Mutating a nanobody against a DUF7304 domain-containing protein

Target, a DUF7304 domain-containing protein: MSFSFYSKPQRLIKKSHGGVTIGLGNYDGTDLAYLNVAGYRNDADVLLTADELTDLIDQLTIIRNAMRETR

Starting nanobody, numbered sequentially along the chain: QVQLQESGGGLVQAGGSLRLSCAASGNISNIVSMGWYRQAPGKEREFVAGIHWSGSIDYADSVKGRFTISRDNAKNTVYLQMNSLKPEDTAVYYCAVRNPPGGPDGLSIYYWGQGTQVTVSS

Predicted structure:
């Protein structure tokens, strides 16, 4: 059994070198989120359970709310 | 398992062009990206160009404007068009494929071709 995407993962955020790619797929009947973060010539990815994804979203929301507004 | 077959290398004069091909076969449904790396004698393998499943393309700064990567999705083949070749482009060029981790605690999976030699003479 191995992870497989339901659909092609999408580049969510594009930077001059790298960016962030997200996806969704199946592992043995369970949904997992795919997250890839790429920088200059390097990248890493993980598969996240729904609970792990929720935790990440919560922390990202806290960070976003702490950010000052840009004019 | 993914198998990769490179072709198109050879000897060319400086300023010339070559086109590399890499065909992927086997379990290809999960490929996240395909690309090209190169390794010159005595140097570490370095990234050259990559194309993601989404169609996004990245190049090493040293080849931008001279090299173009493209993909034929029907054949699961990527191409590297190398123009304005310089002696410093001399290397073994490797095709690479990256798959996602196999499971929640796994690492990314890379598959490599055997390489094709590109030699640029002055």
């Amino acid at each position: 059994m191995s992870f497989s995407f339901y659909s092609k993962p999408q580049r969510l955020i594009k930077k001059s070198h790298g960016g962030v790619t997200i996806g969704l797929g199946n592992y043995d009947g369970t949904d997992l989120a795919y997250l890839n973060v790429a920088g200059y010539r390097n990248d890493a990815d993980v598969l996240l359970t729904a609970d792990e994804l929720t935790d990440l979203i919560d922390q990202l929301t806290i960070i976003r709310n702490a950010m000052r507004e840009t004019r | 398992q993914v198998q990769l077959q490179e072709s198109g290398g050879g000897l060319v004069q400086a300023g010339g062009s070559l086109r590399l091909s890499c065909a992927a076969s086997g379990n290809i449904s999960n490929i996240v990206s395909m690309g090209w790396y190169r390794q010159a004698p005595g140097k570490e393998r370095e990234f050259v160009a990559g194309i993601h499943w989404s169609g996004s393309i990245d190049y090493a700064d040293s080849v931008k404007g001279r090299f173009t990567i493209s993909r034929d999705n029907a054949k699961n083949t990527v191409y590297l068009q190398m123009n304005s070749l310089k002696p410093e482009d001399t290397a073994v060029y490797y095709c690479a494929v990256r798959n996602p981790p196999g499971g929640p605690d796994g690492l990314s999976i890379y598959y490599w071709g055997q390489g094709t030699q590109v030699t640029v003479s002055s």

All structures and effects described here are unverified predictions, computed rather than measured.

The first design combined Pro101→Ile, Gly102→Ser and Tyr110→Lys in the binder's CDR3. Pro101 lay against the target's Asp45 and Leu47, Gly102 made a backbone-to-backbone hydrogen bond with its Phe3, and Tyr110 hydrogen-bonded to its Asp43. The mutations left a much weaker predicted binder, so the starting nanobody remained the parent sequence. No reliable complex emerged. Proline restricts a backbone and glycine frees it, so replacing both may have reshaped the loop.

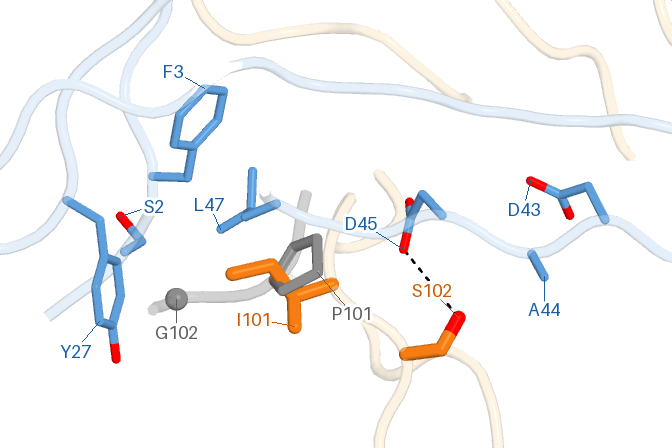
Pro101→Ile and Gly102→Ser near the target's Phe3, Asp45 and Leu47, with old side chains gray, new ones orange and target residues blue. Each close-up shows one of several predicted models, with close polar atoms joined by dashes; only those that persist from model to model count as bonds in the text.

Next came Asn30→Gln in CDR1, with Pro100→Tyr and Pro104→Leu in CDR3. Asn30 hydrogen-bonded to the backbone of the target's Phe3 and Phe5. Pro100 nestled against the target's Phe3, Phe5 and Tyr34, and Pro104 against its Tyr27 and Leu32. In this mutant, predicted binding was greatly diminished. Its placement was uncertain, but the larger side chains may have fitted poorly where compact rings had met aromatic ones.

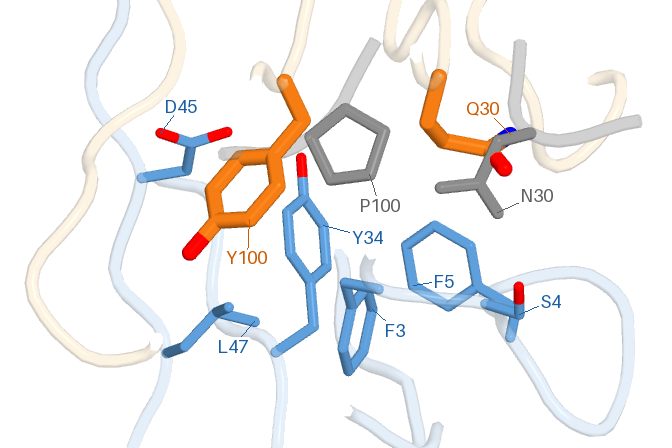
Pro100→Tyr and Asn30→Gln beside the target's Phe3, Phe5 and Tyr34.

Gly102→Ala, Ser108→Ile and Tyr110→Phe altered the residue paired with the target's Phe3 and the hydroxyls bonded to its Asp45 and Asp43, respectively. Once they were introduced, the nanobody became a weaker binder in the model, with no trustworthy pose. Neither isoleucine nor phenylalanine has a side chain that can hydrogen-bond to aspartate, a possible cause.

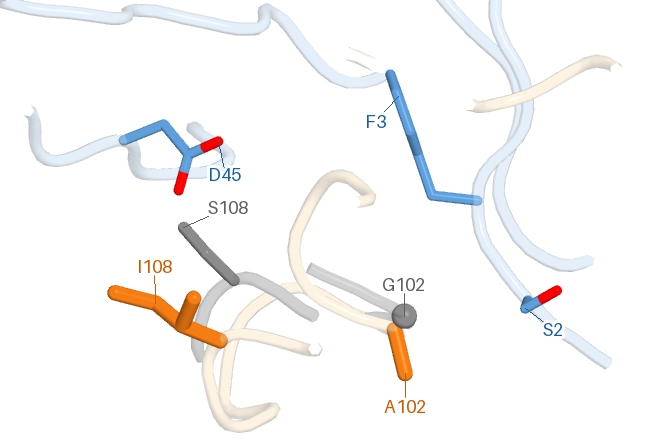
Gly102→Ala and Ser108→Ile near the target's Phe3 and Asp45.

Another design carried His52→Trp in CDR2, Pro100→Gln and Tyr110→Trp. His52 had hydrogen-bonded to the target's Arg11 and Tyr110 to its Asp43, while Pro100 sat among its aromatic rings. Benchmarked against the parent sequence, the variant ranked lower for predicted binding. The model could not place it reliably. Flexible, polar glutamine was perhaps a poor stand-in for proline, though either tryptophan could also have interfered.

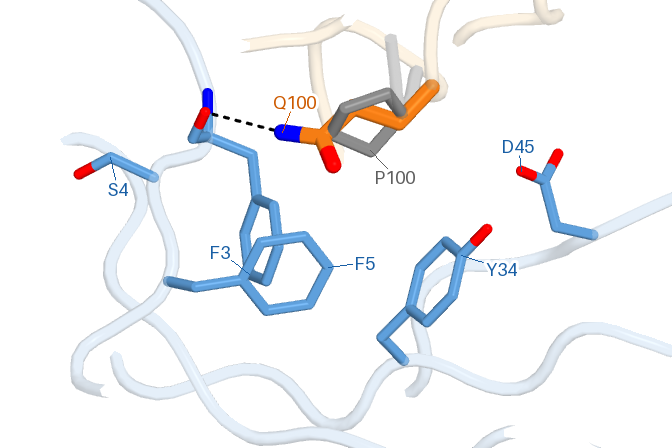
Pro100→Gln beside the target's Phe3, Phe5 and Tyr34.

Asn30→Asp, Asp58→Glu and Gly102→Gln changed both residues bonded to the backbone of the target's Phe3, plus a CDR2 residue that only grazed its Arg11 and Gly18. The combination appeared detrimental to computed binding, and the binding geometry was unresolved. Aspartate resembles asparagine in shape but cannot donate a side-chain hydrogen bond, which may have mattered against a backbone.

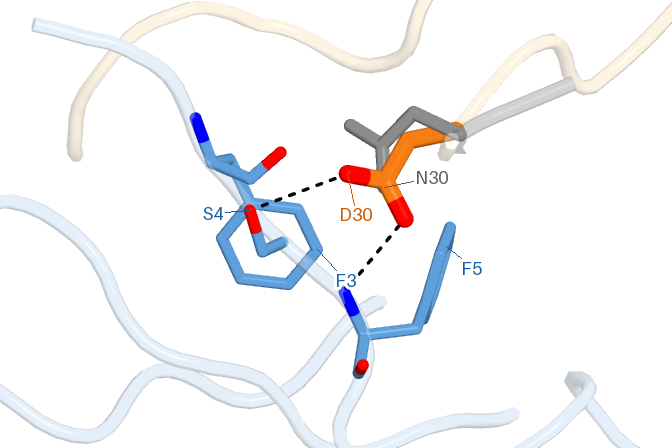
Asn30→Asp beside the target's Phe3, Ser4 and Phe5.

Trp53→Leu in CDR2 was tried with Gly102→Ala and Gly103→Ser. Trp53 rested on the target's Lys8 and Pro9, Gly102 paired with its Phe3, and Gly103 hardly reached its Tyr27 and Leu47. This design was expected to bind about as avidly as the parent sequence, which was kept. Leu53 covered the same residues, Ala102 retained the backbone bond, and Ser103 settled against the target's Tyr27. Apparently position 53 did not need a large ring, and position 102 had room for a methyl group.

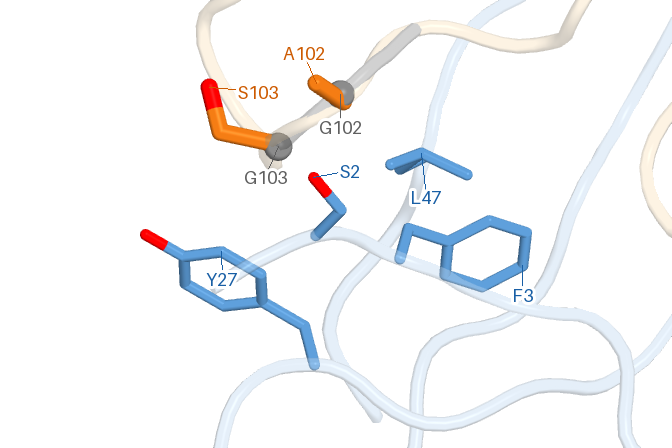
Gly102→Ala and Gly103→Ser near the target's Phe3, Tyr27 and Leu47.

Asn30→Ser and His52→Arg, again with Gly103→Ser, replaced the residues bonded to the target's Phe3–Phe5 backbone and Arg11, and the glycine near its Tyr27. They left a roughly equally good predicted binder and were not carried forward. The shorter Ser30 lost the hydrogen bonds, while Arg52 formed a salt bridge with the target's Asp43 and Ser103 again met its Tyr27. Gains and losses may have cancelled.

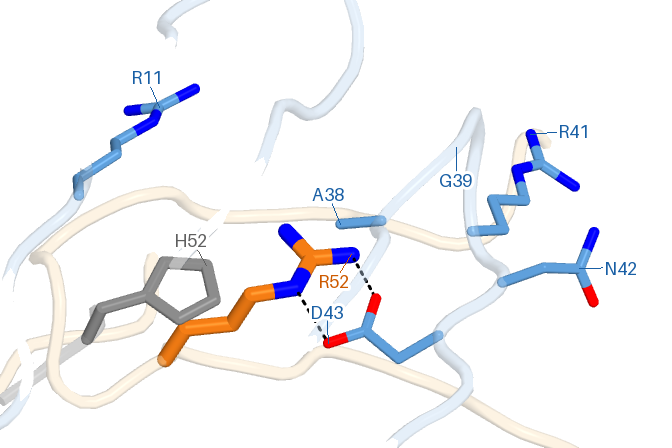
His52→Arg among the target's Arg11, Arg41 and Asp43.

The following design joined Ser54→Trp and Ser56→Leu in CDR2 to Gly103→Ser. Ser54 only brushed the target's Pro9 and Arg11, Ser56 leaned on that arginine, and Gly103 was just within reach of its Tyr27. In this mutant, predicted binding was greatly enhanced, and it became the parent sequence. Trp54 spread across the target's Pro9, Arg11, Thr21, Tyr34 and Asn36, hydrogen-bonding to Thr21, while Leu56 covered its Arg11 and Gly18. The binder's His52 now bonded to the target's Asp43, and its Asp58 to the backbone of the target's Arg41. Since Ser103 had appeared in two neutral designs, the gain probably came from CDR2 burying surface that the serines had left open.

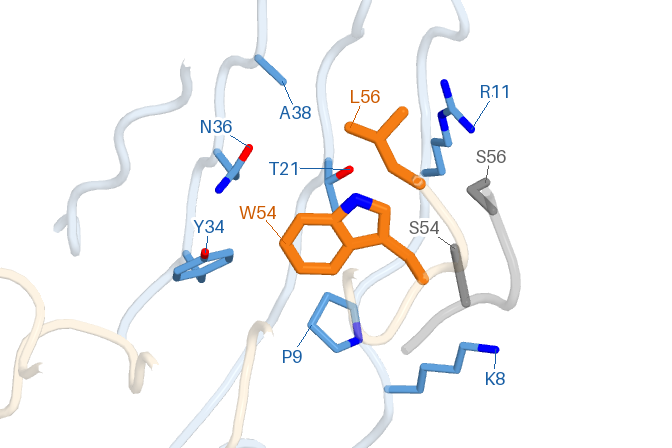
Ser54→Trp and Ser56→Leu by the target's Pro9, Arg11, Thr21, Tyr34 and Asn36.

Asn30→Ser, Trp53→Leu, Trp54→Ser and Gly102→Ser followed. Asn30 and Gly102 held the backbone around the target's Phe3, Trp53 touched its Phe5, Lys8 and Pro9, and Trp54 covered the patch around its Thr21. Once these were introduced, the nanobody became a far weaker predicted binder, lacking a dependable pose. Ser30 and Leu53 had been tolerated earlier, so suspicion fell on losing Trp54 and on Ser102.

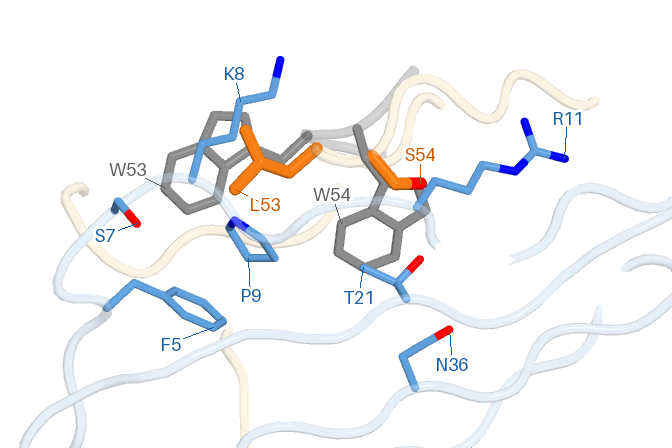
Trp54→Ser and Trp53→Leu near the target's Lys8, Pro9, Arg11 and Thr21.

In CDR3, Ser103→Asp, Pro104→Arg and Ser108→Tyr replaced residues that touched the target's Tyr27, lay on its Tyr27 and Leu32, and bonded to its Asp45, respectively. Benchmarked against the parent sequence, the variant ranked far lower for predicted binding. Asp103 stayed on the target's Tyr27, but Arg104 turned toward its Thr49 and formed a salt bridge with its Glu52, and Tyr108 lost the hydrogen bond. The new ion pair seemingly could not repay the lost packing and bonding.

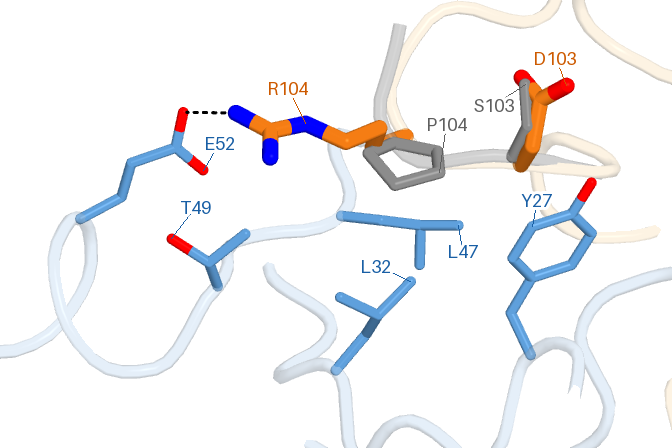
Pro104→Arg and Ser103→Asp with the target's Tyr27, Leu32, Thr49 and Glu52.

Asp58→Asn, Arg98→Leu and Ser108→Arg rearranged the binder's charges. Asp58 had bonded to the backbone of the target's Arg41, Arg98 in CDR3 formed salt bridges with its Asp43 and Asp45, and Ser108 bonded to that Asp45. The set appeared inconsequential for predicted binding and was not retained. Asn58 kept only packing and Leu98 made no lasting contact, but Arg108 took over the salt bridges. This suggested that the acidic pair could accept a positive charge from either position.

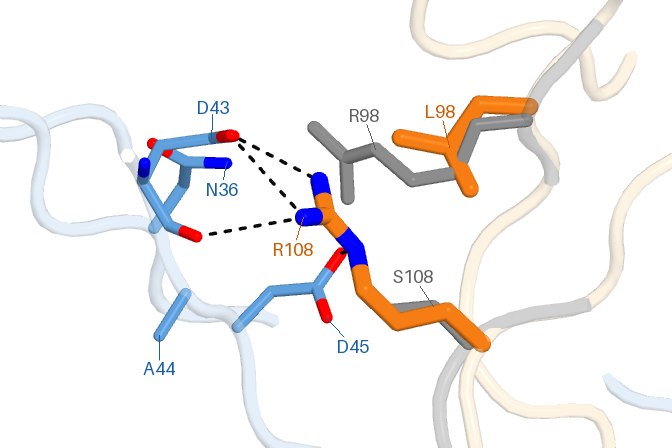
Ser108→Arg and Arg98→Leu by the target's Asp43 and Asp45.

Trp53→Thr, Gly102→Ala and Ser108→Asn changed residues that lay on the target's Phe5, Lys8 and Pro9, paired with its Phe3, and bonded to its Asp45, respectively. The design was expected to bind more avidly than the parent sequence and replaced it. Thr53 hydrogen-bonded through its backbone to the target's Lys8, while Ala102 and Asn108 preserved their predecessors' bonds. The binder's Val32 gained packing on the target's Tyr34, though its Asp58 lost a hydrogen bond. A smaller residue at 53 may have let the loops settle, but no single mutation could be credited.

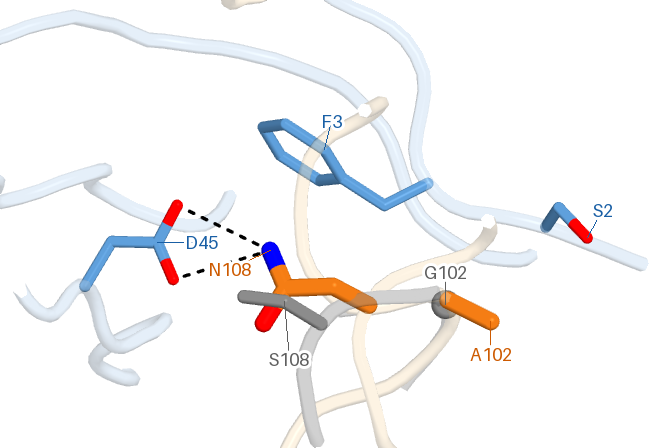
Gly102→Ala and Ser108→Asn alongside the target's Phe3 and Asp45.

Thr53→Trp, Trp54→Ser and Leu56→Ser restored the starting CDR2. Thr53 had bonded to the target's Lys8, Trp54 spanned the patch from its Pro9 to its Asn36, and Leu56 covered its Arg11 and Gly18. The mutations left a much weaker predicted binder. Trp53 returned to the target's Lys8 and Pro9, but both serines engaged only its Arg11, and the binder's His52 lost its bond to the target's Asp43. With CDR3 unchanged, this supported CDR2 as the main source of the earlier large gain.

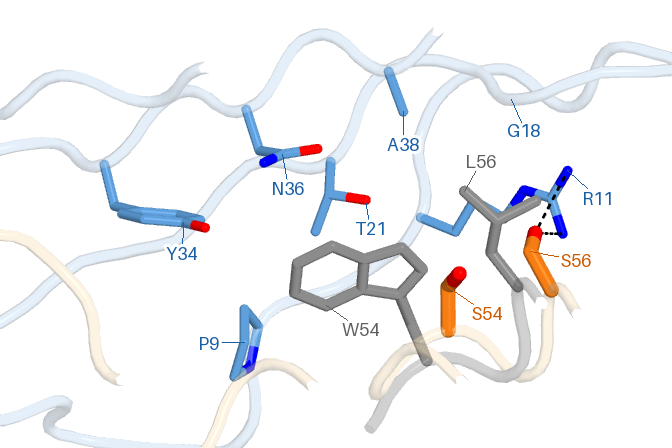
Trp54→Ser and Leu56→Ser near the target's Arg11, Gly18, Thr21 and Tyr34.

Thr53→Val and Tyr59→Met in CDR2 were paired with Pro101→Lys. Thr53 and Tyr59 hydrogen-bonded through their backbones to the target's Lys8 and Arg41, and Pro101 rested on its Asp45 and Leu47. In this mutant, computed binding was sharply diminished. All three new residues made only glancing contact, and Lys101 formed no salt bridge despite the nearby aspartate. Position 101 probably needed proline's shape more than a complementary charge.

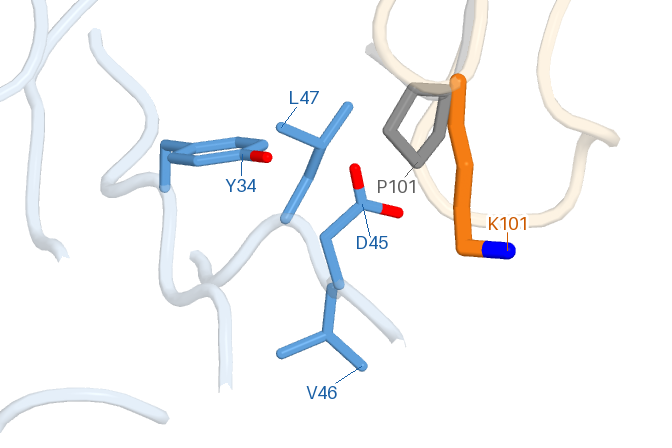
Pro101→Lys near the target's Tyr34, Asp45 and Leu47.

The next design carried Ser29→Asn in CDR1, His52→Tyr, Asp58→Ser and Ile109→Pro in CDR3. His52 bonded to the target's Asp43, Asp58 and Ile109 merely skimmed its Arg41 and Ser2, and Ser29 had no steady partner. Once these were introduced, the nanobody became a tighter predicted binder and the new parent sequence. Tyr52 both hydrogen-bonded to the target's Asp43 and packed against it. The binder's Pro101 gained contact with the target's Tyr34, while its Arg98 lost the bridge to the target's Asp45. Tyr52 was a plausible contributor, although the other mutations, with little or no contact, could have acted through loop shape.

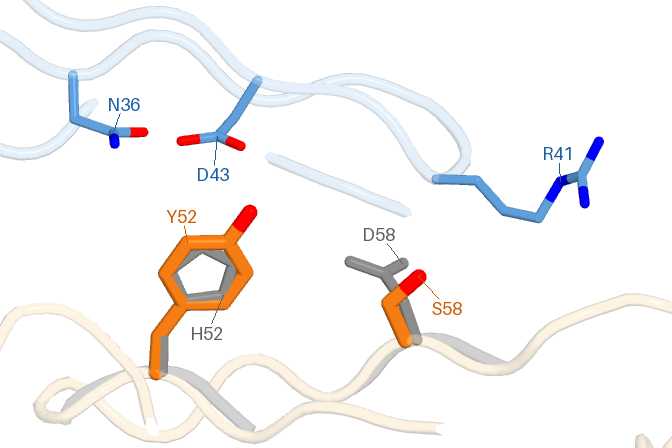
His52→Tyr and Asp58→Ser near the target's Asn36, Arg41 and Asp43.

Val32→Trp in CDR1 came with Pro104→Leu and Asn108→Thr. Val32 was tucked against the target's Phe5 and Tyr34, Pro104 lay on its Tyr27 and Leu32, and Asn108 bonded to its Asp45. Benchmarked against the parent sequence, the variant ranked much lower for predicted binding, and no convincing complex was found. Tryptophan may have overfilled the space at 32, and Leu104 had also featured in an earlier steep decline.

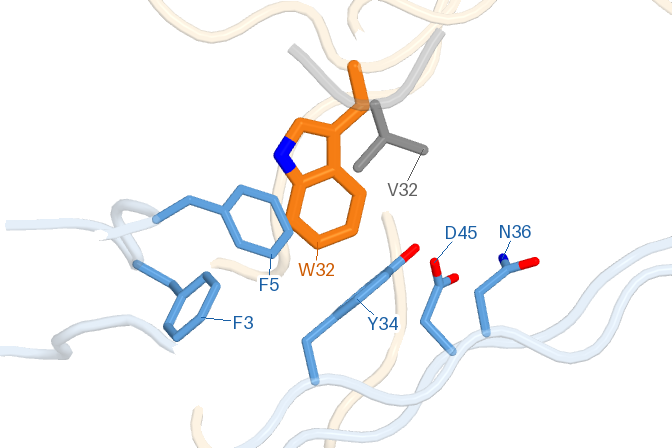
Val32→Trp beside the target's Phe3, Phe5 and Tyr34.

Trp54→Gln, Tyr59→Trp and Asn108→Asp replaced the ring covering the patch around the target's Thr21, a residue now only grazing its Arg41, and a hydrogen-bond partner of its Asp45. The combination appeared strongly detrimental to predicted binding. Gln54 reached only the target's Arg11, Trp59 stayed peripheral, and Asp108 put a negative charge beside the target's Asp45. Lost burial and charge repulsion likely outweighed the binder's Arg98 regaining its bridge to that aspartate.

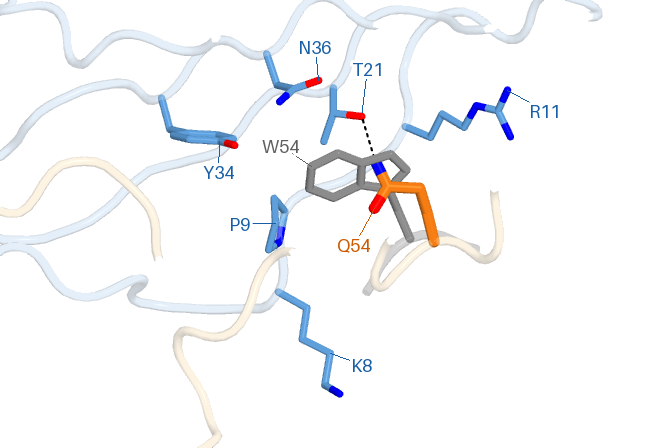
Trp54→Gln by the target's Pro9, Arg11, Thr21, Tyr34 and Asn36.

Arg98→Lys, Pro100→Trp and Ser103→Phe altered the salt bridge to the target's Asp43, the packing on its Phe3, Phe5 and Tyr34, and the contact with its Tyr27. This design was expected to bind far less avidly than the parent sequence, and its position on the target was unclear. Lysine kept the charge, so crowding by the two aromatic side chains seemed the likelier cause.

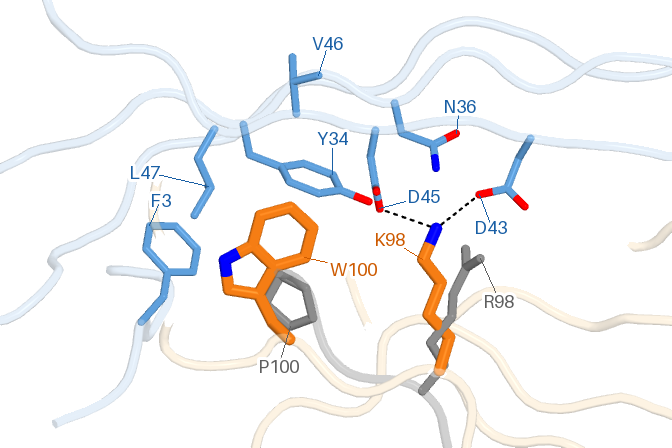
Pro100→Trp and Arg98→Lys near the target's Phe3, Tyr34, Asp43 and Asp45.

Val32→Ala, Pro100→Arg and Pro101→Ala changed three residues gathered around the target's Tyr34, which between them also touched its Phe3, Phe5, Asp45 and Leu47. The mutations left a far weaker predicted binder that the model could not position with confidence. Trimming two nonpolar side chains and placing a charge among aromatic rings probably undid the close fit.

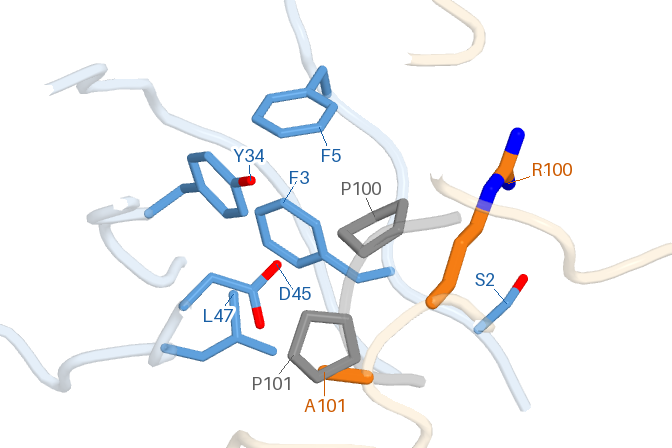
Pro101→Ala and Pro100→Arg near the target's Phe3, Phe5, Tyr34 and Leu47.

The best design overall was the one that added Ser29→Asn, His52→Tyr, Asp58→Ser and Ile109→Pro to the previously retained Trp53→Thr, Ser54→Trp, Ser56→Leu, Gly102→Ala, Gly103→Ser and Ser108→Asn. It was predicted to bind far better than the starting nanobody, with a confidently modelled interface.

Its sequence: QVQLQESGGGLVQAGGSLRLSCAASGNINNIVSMGWYRQAPGKEREFVAGIYTWGLISYADSVKGRFTISRDNAKNTVYLQMNSLKPEDTAVYYCAVRNPPASPDGLNPYYWGQGTQVTVSS

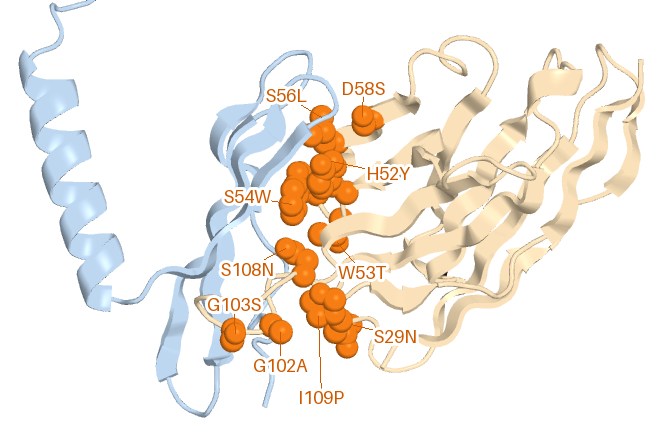
The whole final complex, with the target pale blue, the binder pale orange and side chains that differ from the start as orange spheres.

Taken together, the predictions favored a large aromatic residue, tryptophan, at binder position 54 to cover the target's Pro9, Arg11, Thr21, Tyr34 and Asn36, with leucine at 56 over its Arg11 and Gly18. The target's aromatic and nonpolar surface, formed by Phe3, Phe5, Tyr27, Leu32, Tyr34 and Leu47, suited compact binder residues: Val32 and the prolines at 100, 101 and 104. Every design replacing one of these fared worse, though always with other mutations present. The backbone around the target's Phe3 was held by the binder's Asn30 and by glycine or alanine at 102.

For the target's Asp43 and Asp45, the predictions favored hydrogen-bond donors, such as binder Tyr52 and Asn108, and an arginine at 98 or 108. The framework's Asp61 and Lys64 added polar contacts with the target's Tyr40, and Asp61 bridged to its Arg41. The changes to avoid, on these predictions, were shrinking Trp54, putting bulky or charged side chains in place of the interface prolines, going beyond alanine at 102, and bringing a negative charge close to the target's Asp45.